Mutating a Helical Minibinder Against a Bacterial BFN Domain

The starting design was a 64-residue, three-helix minibinder that laid its second helix across a BFN domain-containing protein from Corynebacterium. All structures and binding outcomes described here were predicted computationally, not measured.

Target sequence: MGSNLVEVKFLDWMAHPPEDDPVLLLHDEADNRIVPIWIGVAEAALFAARDSRSSQRRPGMHEVFVDGIELAGQHALRGQITGVHEGVFIASLVFEGDIEVDMRPSDLILIADLLEIPLYVARDVVDSVAVPARLVATNGGSLTDDEEASSMEASVEEFAEFLDTIDADYFAQKPEEDRNPRDSGESGDSEN

Starting binder sequence: MSKKEKLIEAAEKAVREAISEYREKKGSPSSEKELRLALLFILIKFKILGISEEEFIEIVRKVL

This is the structural model for those sequences.
Amino acid sequence: MGSNLVEVKFLDWMAHPPEDDPVLLLHDEADNRIVPIWIGVAEAALFAARDSRSSQRRPGMHEVFVDGIELAGQHALRGQITGVHEGVFIASLVFEGDIEVDMRPSDLILIADLLEIPLYVARDVVDSVAVPARLVATNGGSLTDDEEASSMEASVEEFAEFLDTIDADYFAQKPEEDRNPRDSGESGDSEN
Amino acid sequence: MSKKEKLIEAAEKAVREAISEYREKKGSPSSEKELRLALLFILIKFKILGISEEEFIEIVRKVL
Repeated sequence: MGSNLVEVKFLDWMAHPPEDDPVLLLHDEADNRIVPIWIGVAEAALFAARDSRSSQRRPGMHEVFVDGIELAGQHALRGQITGVHEGVFIASLVFEGDIEVDMRPSDLILIADLLEIPLYVARDVVDSVAVPARLVATNGGSLTDDEEASSMEASVEEFAEFLDTIDADYFAQKPEEDRNPRDSGESGDSEN
Repeated sequence: MSKKEKLIEAAEKAVREAISEYREKKGSPSSEKELRLALLFILIKFKILGISEEEFIEIVRKVL
């Protein structure tokens, strides 16, 4: 009921082969966690276009919406994400007077950026989906290598230990002589 | 089969495919990084769908 809201900021989006769906990354700076939001390719393209040389001056629907609410005298206070159900996040824009307008998280983030209002995620949503920011940062060049290294040690140790236990050393140590590649071609699943 | 069991089965399939692809490409210095990234995306996807980190670890262990 009185759920706590966690302020987040849009950080970036990413995709990786075999890329099914891109992921928006919202940063919970206070606890250094990433709230990931699964989106479609078309949605990710809106973020990519926004950051390039966008605005050759045809307002998109997000800009039109913002203009419309401002002309109507409506004052948006915050964006919030309050639930997730089977991969679908519940997001809304909150106005003065406790009026809420539901929308996709991608639209909310873009509109909140245009309106320059804060974004929040309910604590229980963060707790259920967030990942430590260091897991994301190690992929492309770091947020900050020194700080990441020190804050990462507990969580990175768990993930690295996990990777070590999944036989990454086995994959690296598989000399051709010990493991005949043709033997994996005994093909069929022998485990059945 | 429960929805959770179907979800675990789907995550298992995704993990198995990632590990199989890693094994095919093994021999480059970046192969471990590619596997880590693939597993990260699987974790993110299925955590949003309701799988815990502990369940994900168990899934990977079963595939290995």

On the binder's second helix, F41, I44 and I48 covered a largely hydrophobic target surface that included V23, P36, W38 and F89. Its third helix rested on target F162 and I166, and its K3 formed a salt bridge with target E86. Each mutant was compared with the baseline, the best design up to that point. Below, mutated residues belong to the binder and the residues they touch belong to the target.

The first mutant combined E34L, F41L and I48T. E34 had grazed H16, F41 had packed against M14, A15, H16 and V23, and I48 had touched P36, W38, G87, F89 and V129. The predicted effect was negative, and no reliable binding mode emerged. Shrinking two central hydrophobic side chains at once may have left too little surface buried.

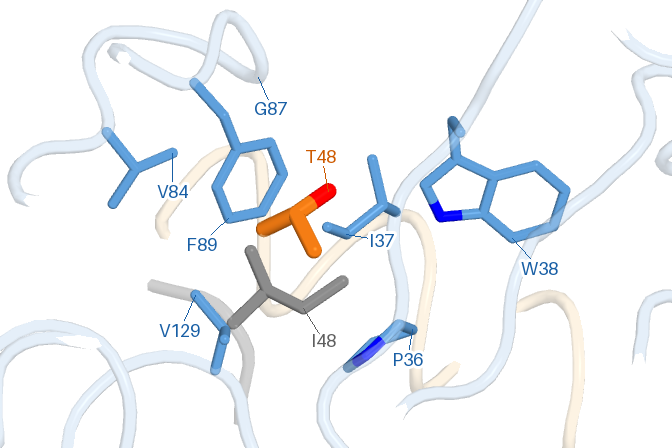
I48T near target P36, W38, F89 and V129, with the old side chain gray, the new one orange and target residues blue. Each close-up shows one of several predicted models, with close polar atoms joined by dashes; the text follows the consensus of the predictions, so the two can differ.

R23K and I44K came next. R23 had no persistent contact, whereas I44 lay against V23 and P36. The pair was expected to reduce affinity sharply, and the binder could not be placed with confidence. Burying a lysine's charge among nonpolar residues is costly, making I44K the likelier cause.

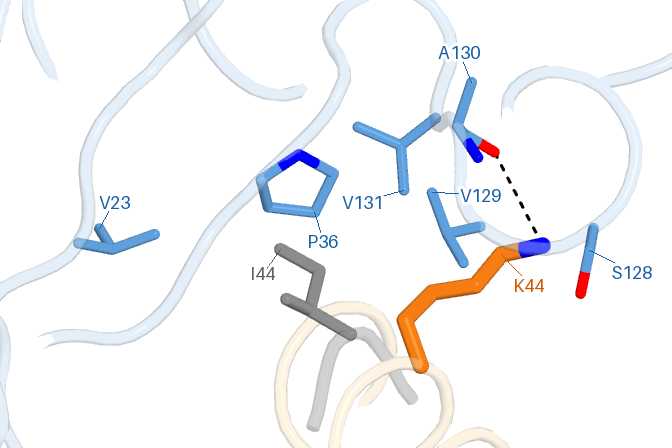
I44K beside target V23, P36 and V131.

L37Y and I48K replaced a leucine touching H16 and N139 and the isoleucine beside W38 and F89. Predicted affinity was essentially unchanged, so the baseline stayed. In a shifted pose, Y37 hydrogen-bonded to D12 and packed against M14 and V136, while K48 retained only W38. Gains at one site may have offset losses at the other.

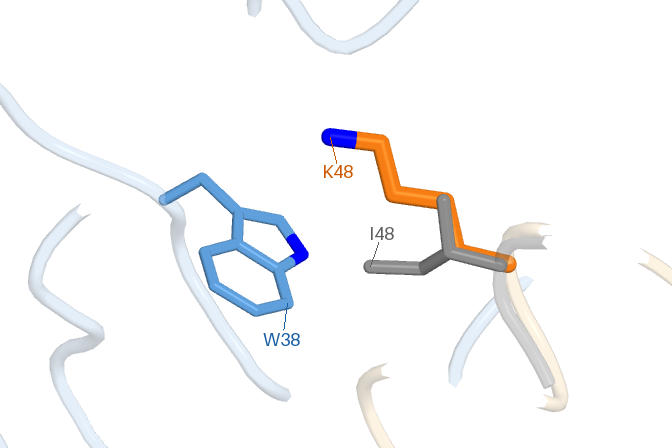
I48K beside target W38, with the two binders superimposed.

Another mutant joined L37Y to F41Q and K47F, altering the leucine by H16, the phenylalanine over M14 and V23, and a lysine that lay on V129 and hydrogen-bonded to the backbone of A130. Its predicted effect was strongly negative, with no dependable pose. Since Y37 had been tolerated in other company, the loss of the ring at 41 or the hydrogen bond at 47 was the more plausible explanation.

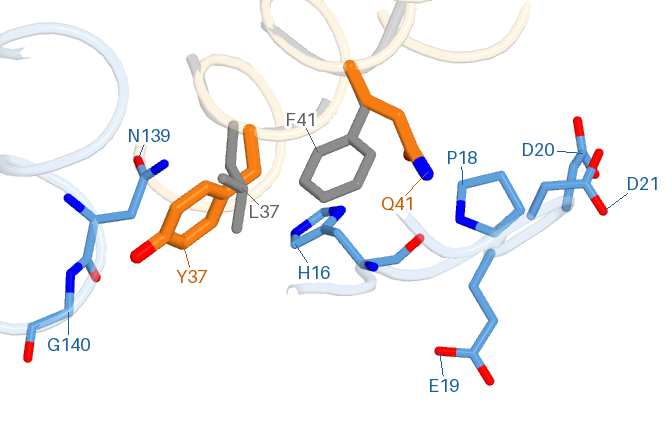
F41Q and L37Y overlaid near target H16, E19, D20 and N139.

K45R was then paired with I48T. Both original residues touched W38, with I48 also reaching the surrounding hydrophobic patch. This combination was expected to enhance affinity and became the baseline. The binder shifted, and R45 formed salt bridges with E19 and D21 while staying on W38. T48 kept W38, G87 and F89. Arginine's broad, charged tip probably suited the acidic loop, although neither mutation was tested alone.

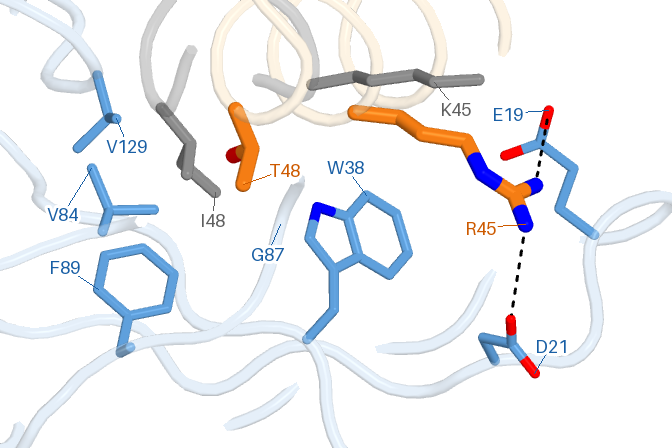
I48T and K45R with target E19, D21, W38 and F89.

A38V, F41P and R61Y changed an alanine that brushed H16, the phenylalanine that now also touched W38, and an arginine without a regular partner. Modelled binding weakened greatly, and no credible complex was found. Proline both removed the aromatic ring and took away a backbone hydrogen-bond donor, probably distorting the main binding helix.

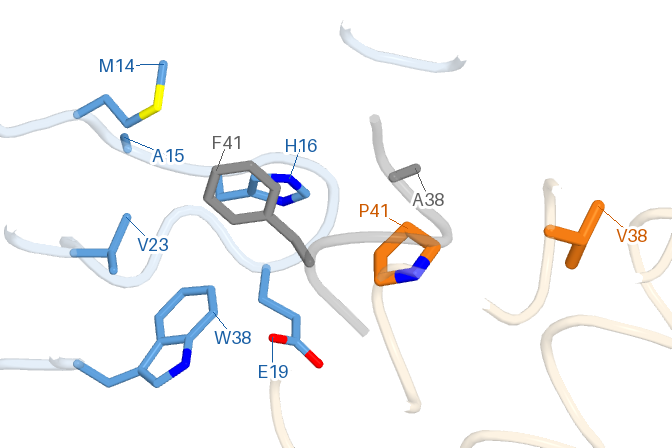
F41P and A38V near target M14, H16, V23 and W38.

In the mutant carrying K33L, R36L and K47A, the old K33 and R36 had only skimmed N139, with R36 also near A160, while K47 had held the backbone of A130. A large drop in affinity was predicted, and the binder's position was uncertain. Alanine cannot supply lysine's side-chain hydrogen bond, which may have mattered, but all three mutations also removed positive charge facing an acidic target.

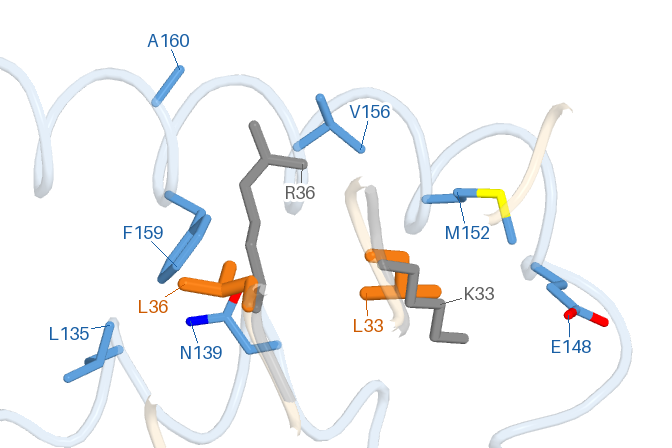
R36L and K33L overlaid near target N139, M152, V156 and F159.

I44M altered only the residue lying against V23, P36, W38 and V131. The predicted effect was strongly positive, and the mutation was carried forward. M44 kept P36, W38 and V131 as the binder resettled, and T48 gained a hydrogen bond to W38. Methionine did not reach additional partners, so its flexible, unbranched chain may simply have fitted this nonpolar site better.

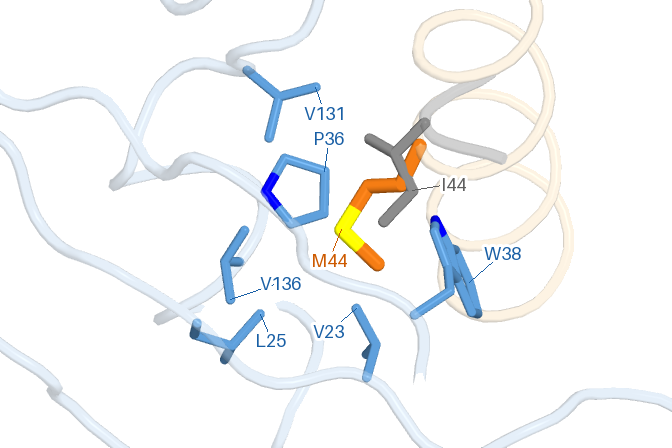
I44M among target V23, P36, W38 and V131.

E58R reversed the charge of a third-helix residue with no lasting target contact. It made little difference to predicted affinity and was not kept. Although the pose moved, R58 found no partner either.

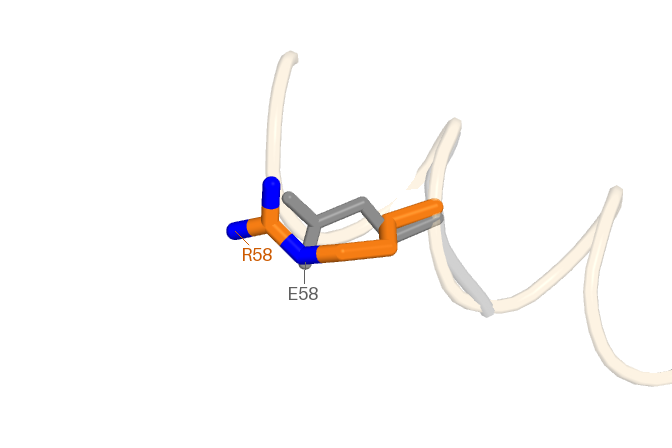
E58R in superimposed binders, with no target residue close enough to draw.

K33Y, R36V and E53D followed. K33 had lightly touched S142 and L143, R36 had hydrogen-bonded to N139, and E53 had grazed A130 and P132. Together they were expected to enhance affinity, and this mutant became the baseline. Y33 packed against M152 and S155, V36 against V156 and F159, and D53 against F162. In the adjusted pose, binder L43 also reached F162, and T48 traded its hydrogen bond to W38 for a backbone one with G87. Better coverage of the target's hydrophobic helical face was a likely reason, though no single mutation could be credited.

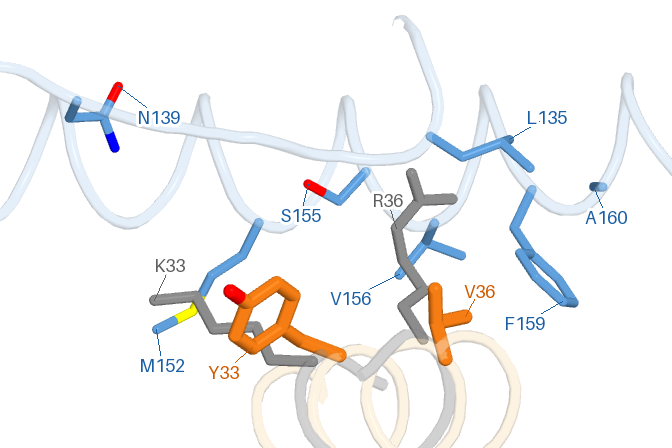
R36V and K33Y beside target M152, S155, V156 and F159.

L49Y enlarged a leucine resting on E86. The predicted effect was neutral, leaving the baseline in place. Y49 touched both E86 and G87, but this polar loop apparently offered a ring little extra benefit.

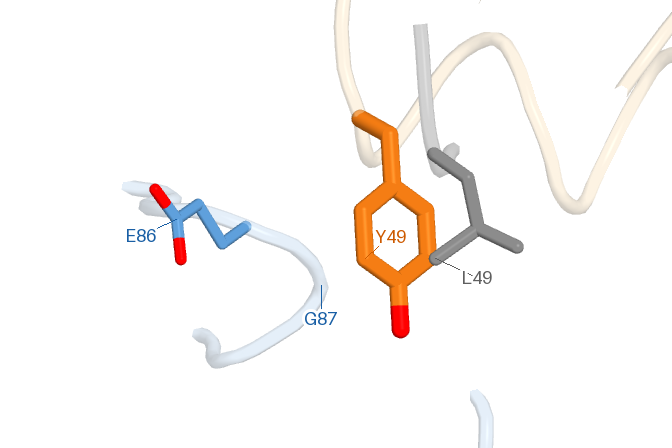
L49Y beside target E86 and G87.

E54Q removed the charge from a residue packed against I166. Expected affinity hardly moved, and glutamate was retained. Q54 only brushed I166, suggesting that neither the charge nor this contact contributed much.

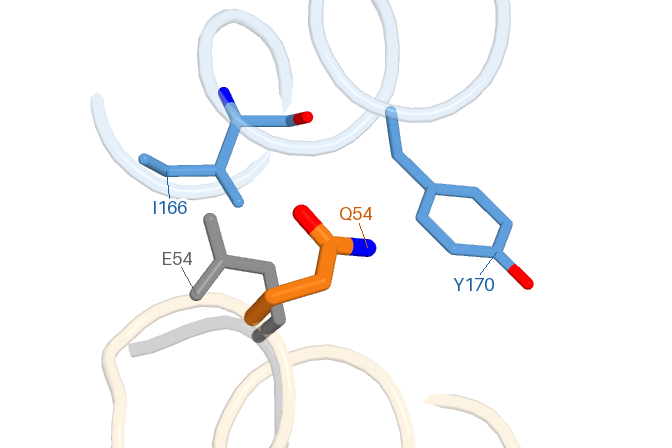
E54Q near target I166 and Y170.

A38T, L49N and D53M changed residues that had grazed H16, rested on E86 and packed against F162, respectively. The set was expected to reduce affinity and was dropped. T38 hydrogen-bonded to H16 and M53 stayed on F162, but N49 made only glancing contacts. The pose shifted, separating binder Y33 from S155 and binder L43 from F162, and T48 exchanged its bond with G87 for one with W38. These losses may have outweighed the new hydrogen bonds.

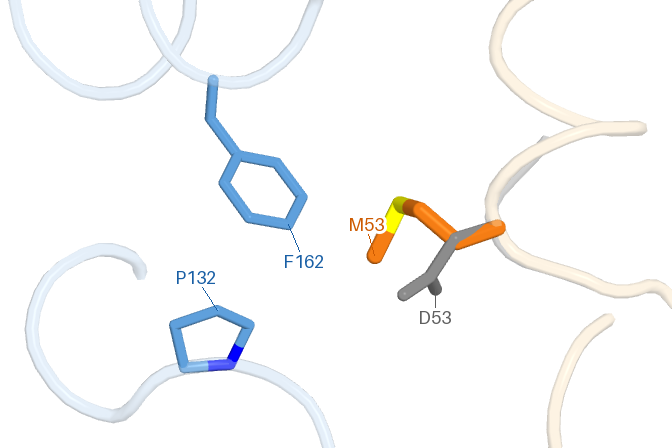
D53M near target P132 and F162, with the binders superimposed.

E34W, L40D and K47L replaced the glutamate at the edge of H16, a leucine packed against L135, V136 and F159, and the lysine bonded to A130. The predicted effect was severely negative, with no trustworthy docking arrangement. Aspartate would put a charge into a hydrophobic site, and leucine could not reproduce the lysine's hydrogen bond. Either might have been enough.

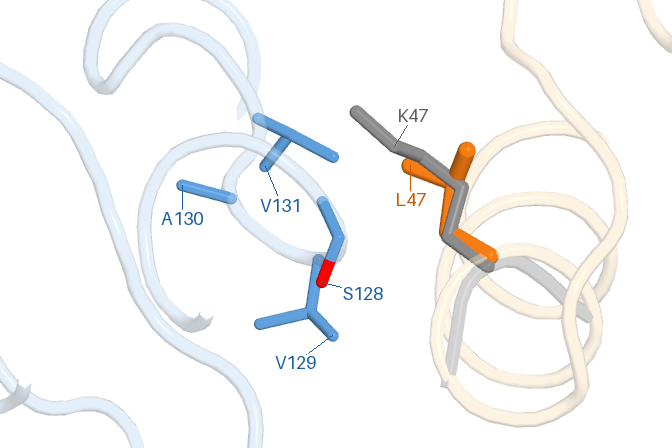
K47L overlaid near target V129, A130 and V131.

V36A, T48Q and S52T altered the valine on V156 and F159, the threonine by W38, G87, F89 and V129, and a loop serine with no consistent contact. Predicted affinity fell, so the baseline stood. A36 kept the same partners with a smaller side chain, and T52 remained unengaged. Q48 gained a hydrogen bond to the backbone of P36 but lost W38, while binder R45 switched from D21 to D20. Thinner hydrophobic packing may explain the decline.

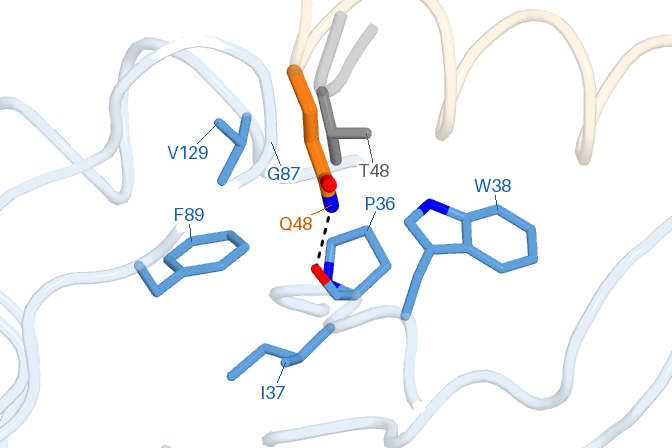
T48Q among target P36, W38, G87, F89 and V129.

The best design therefore carried K33Y, R36V, I44M, K45R, I48T and E53D. It had a confidently modelled interface and was expected to bind far better than the starting design.

Final binder sequence: MSKKEKLIEAAEKAVREAISEYREKKGSPSSEYELVLALLFILMRFKTLGISDEEFIEIVRKVL

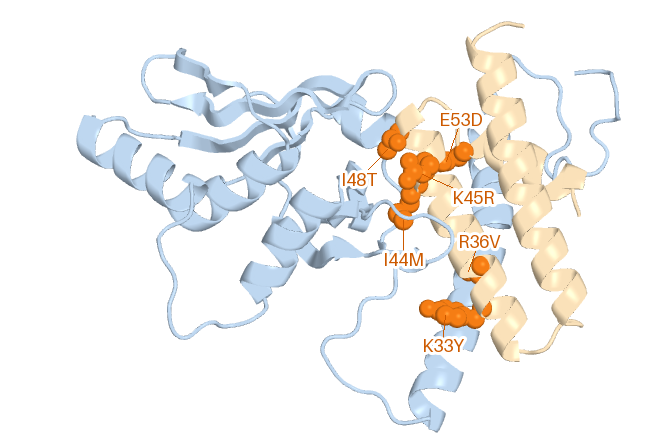
The final complex, with the target pale blue, the binder pale orange and side chains that differ from the start as orange spheres.

For this target, the predictions favor a binder helix with a hydrophobic center: leucine at 40 against L135, V136 and F159, phenylalanine at 41 over M14, V23 and W38, and methionine at 44 against P36 and V131. Methionine has the clearest support, having been tested alone. As parts of combinations, tyrosine at 33 and valine at 36 suited the target helix from M152 to F159, and a compact threonine at 48 fitted beside W38 and F89.

Around that center, the predictions favor arginine at 45 facing the acidic loop around D21, and lysine at 47 reaching the backbone of A130. In the final model, binder K3 also paired with E86, and binder R61 with D164 and D167. The single mutations at 49, 54 and 58 offered no advantage. The changes to avoid, judging from mutants that each carried several, are charge at 40 or 44, proline in the binding helix, and loss of F41 or K47.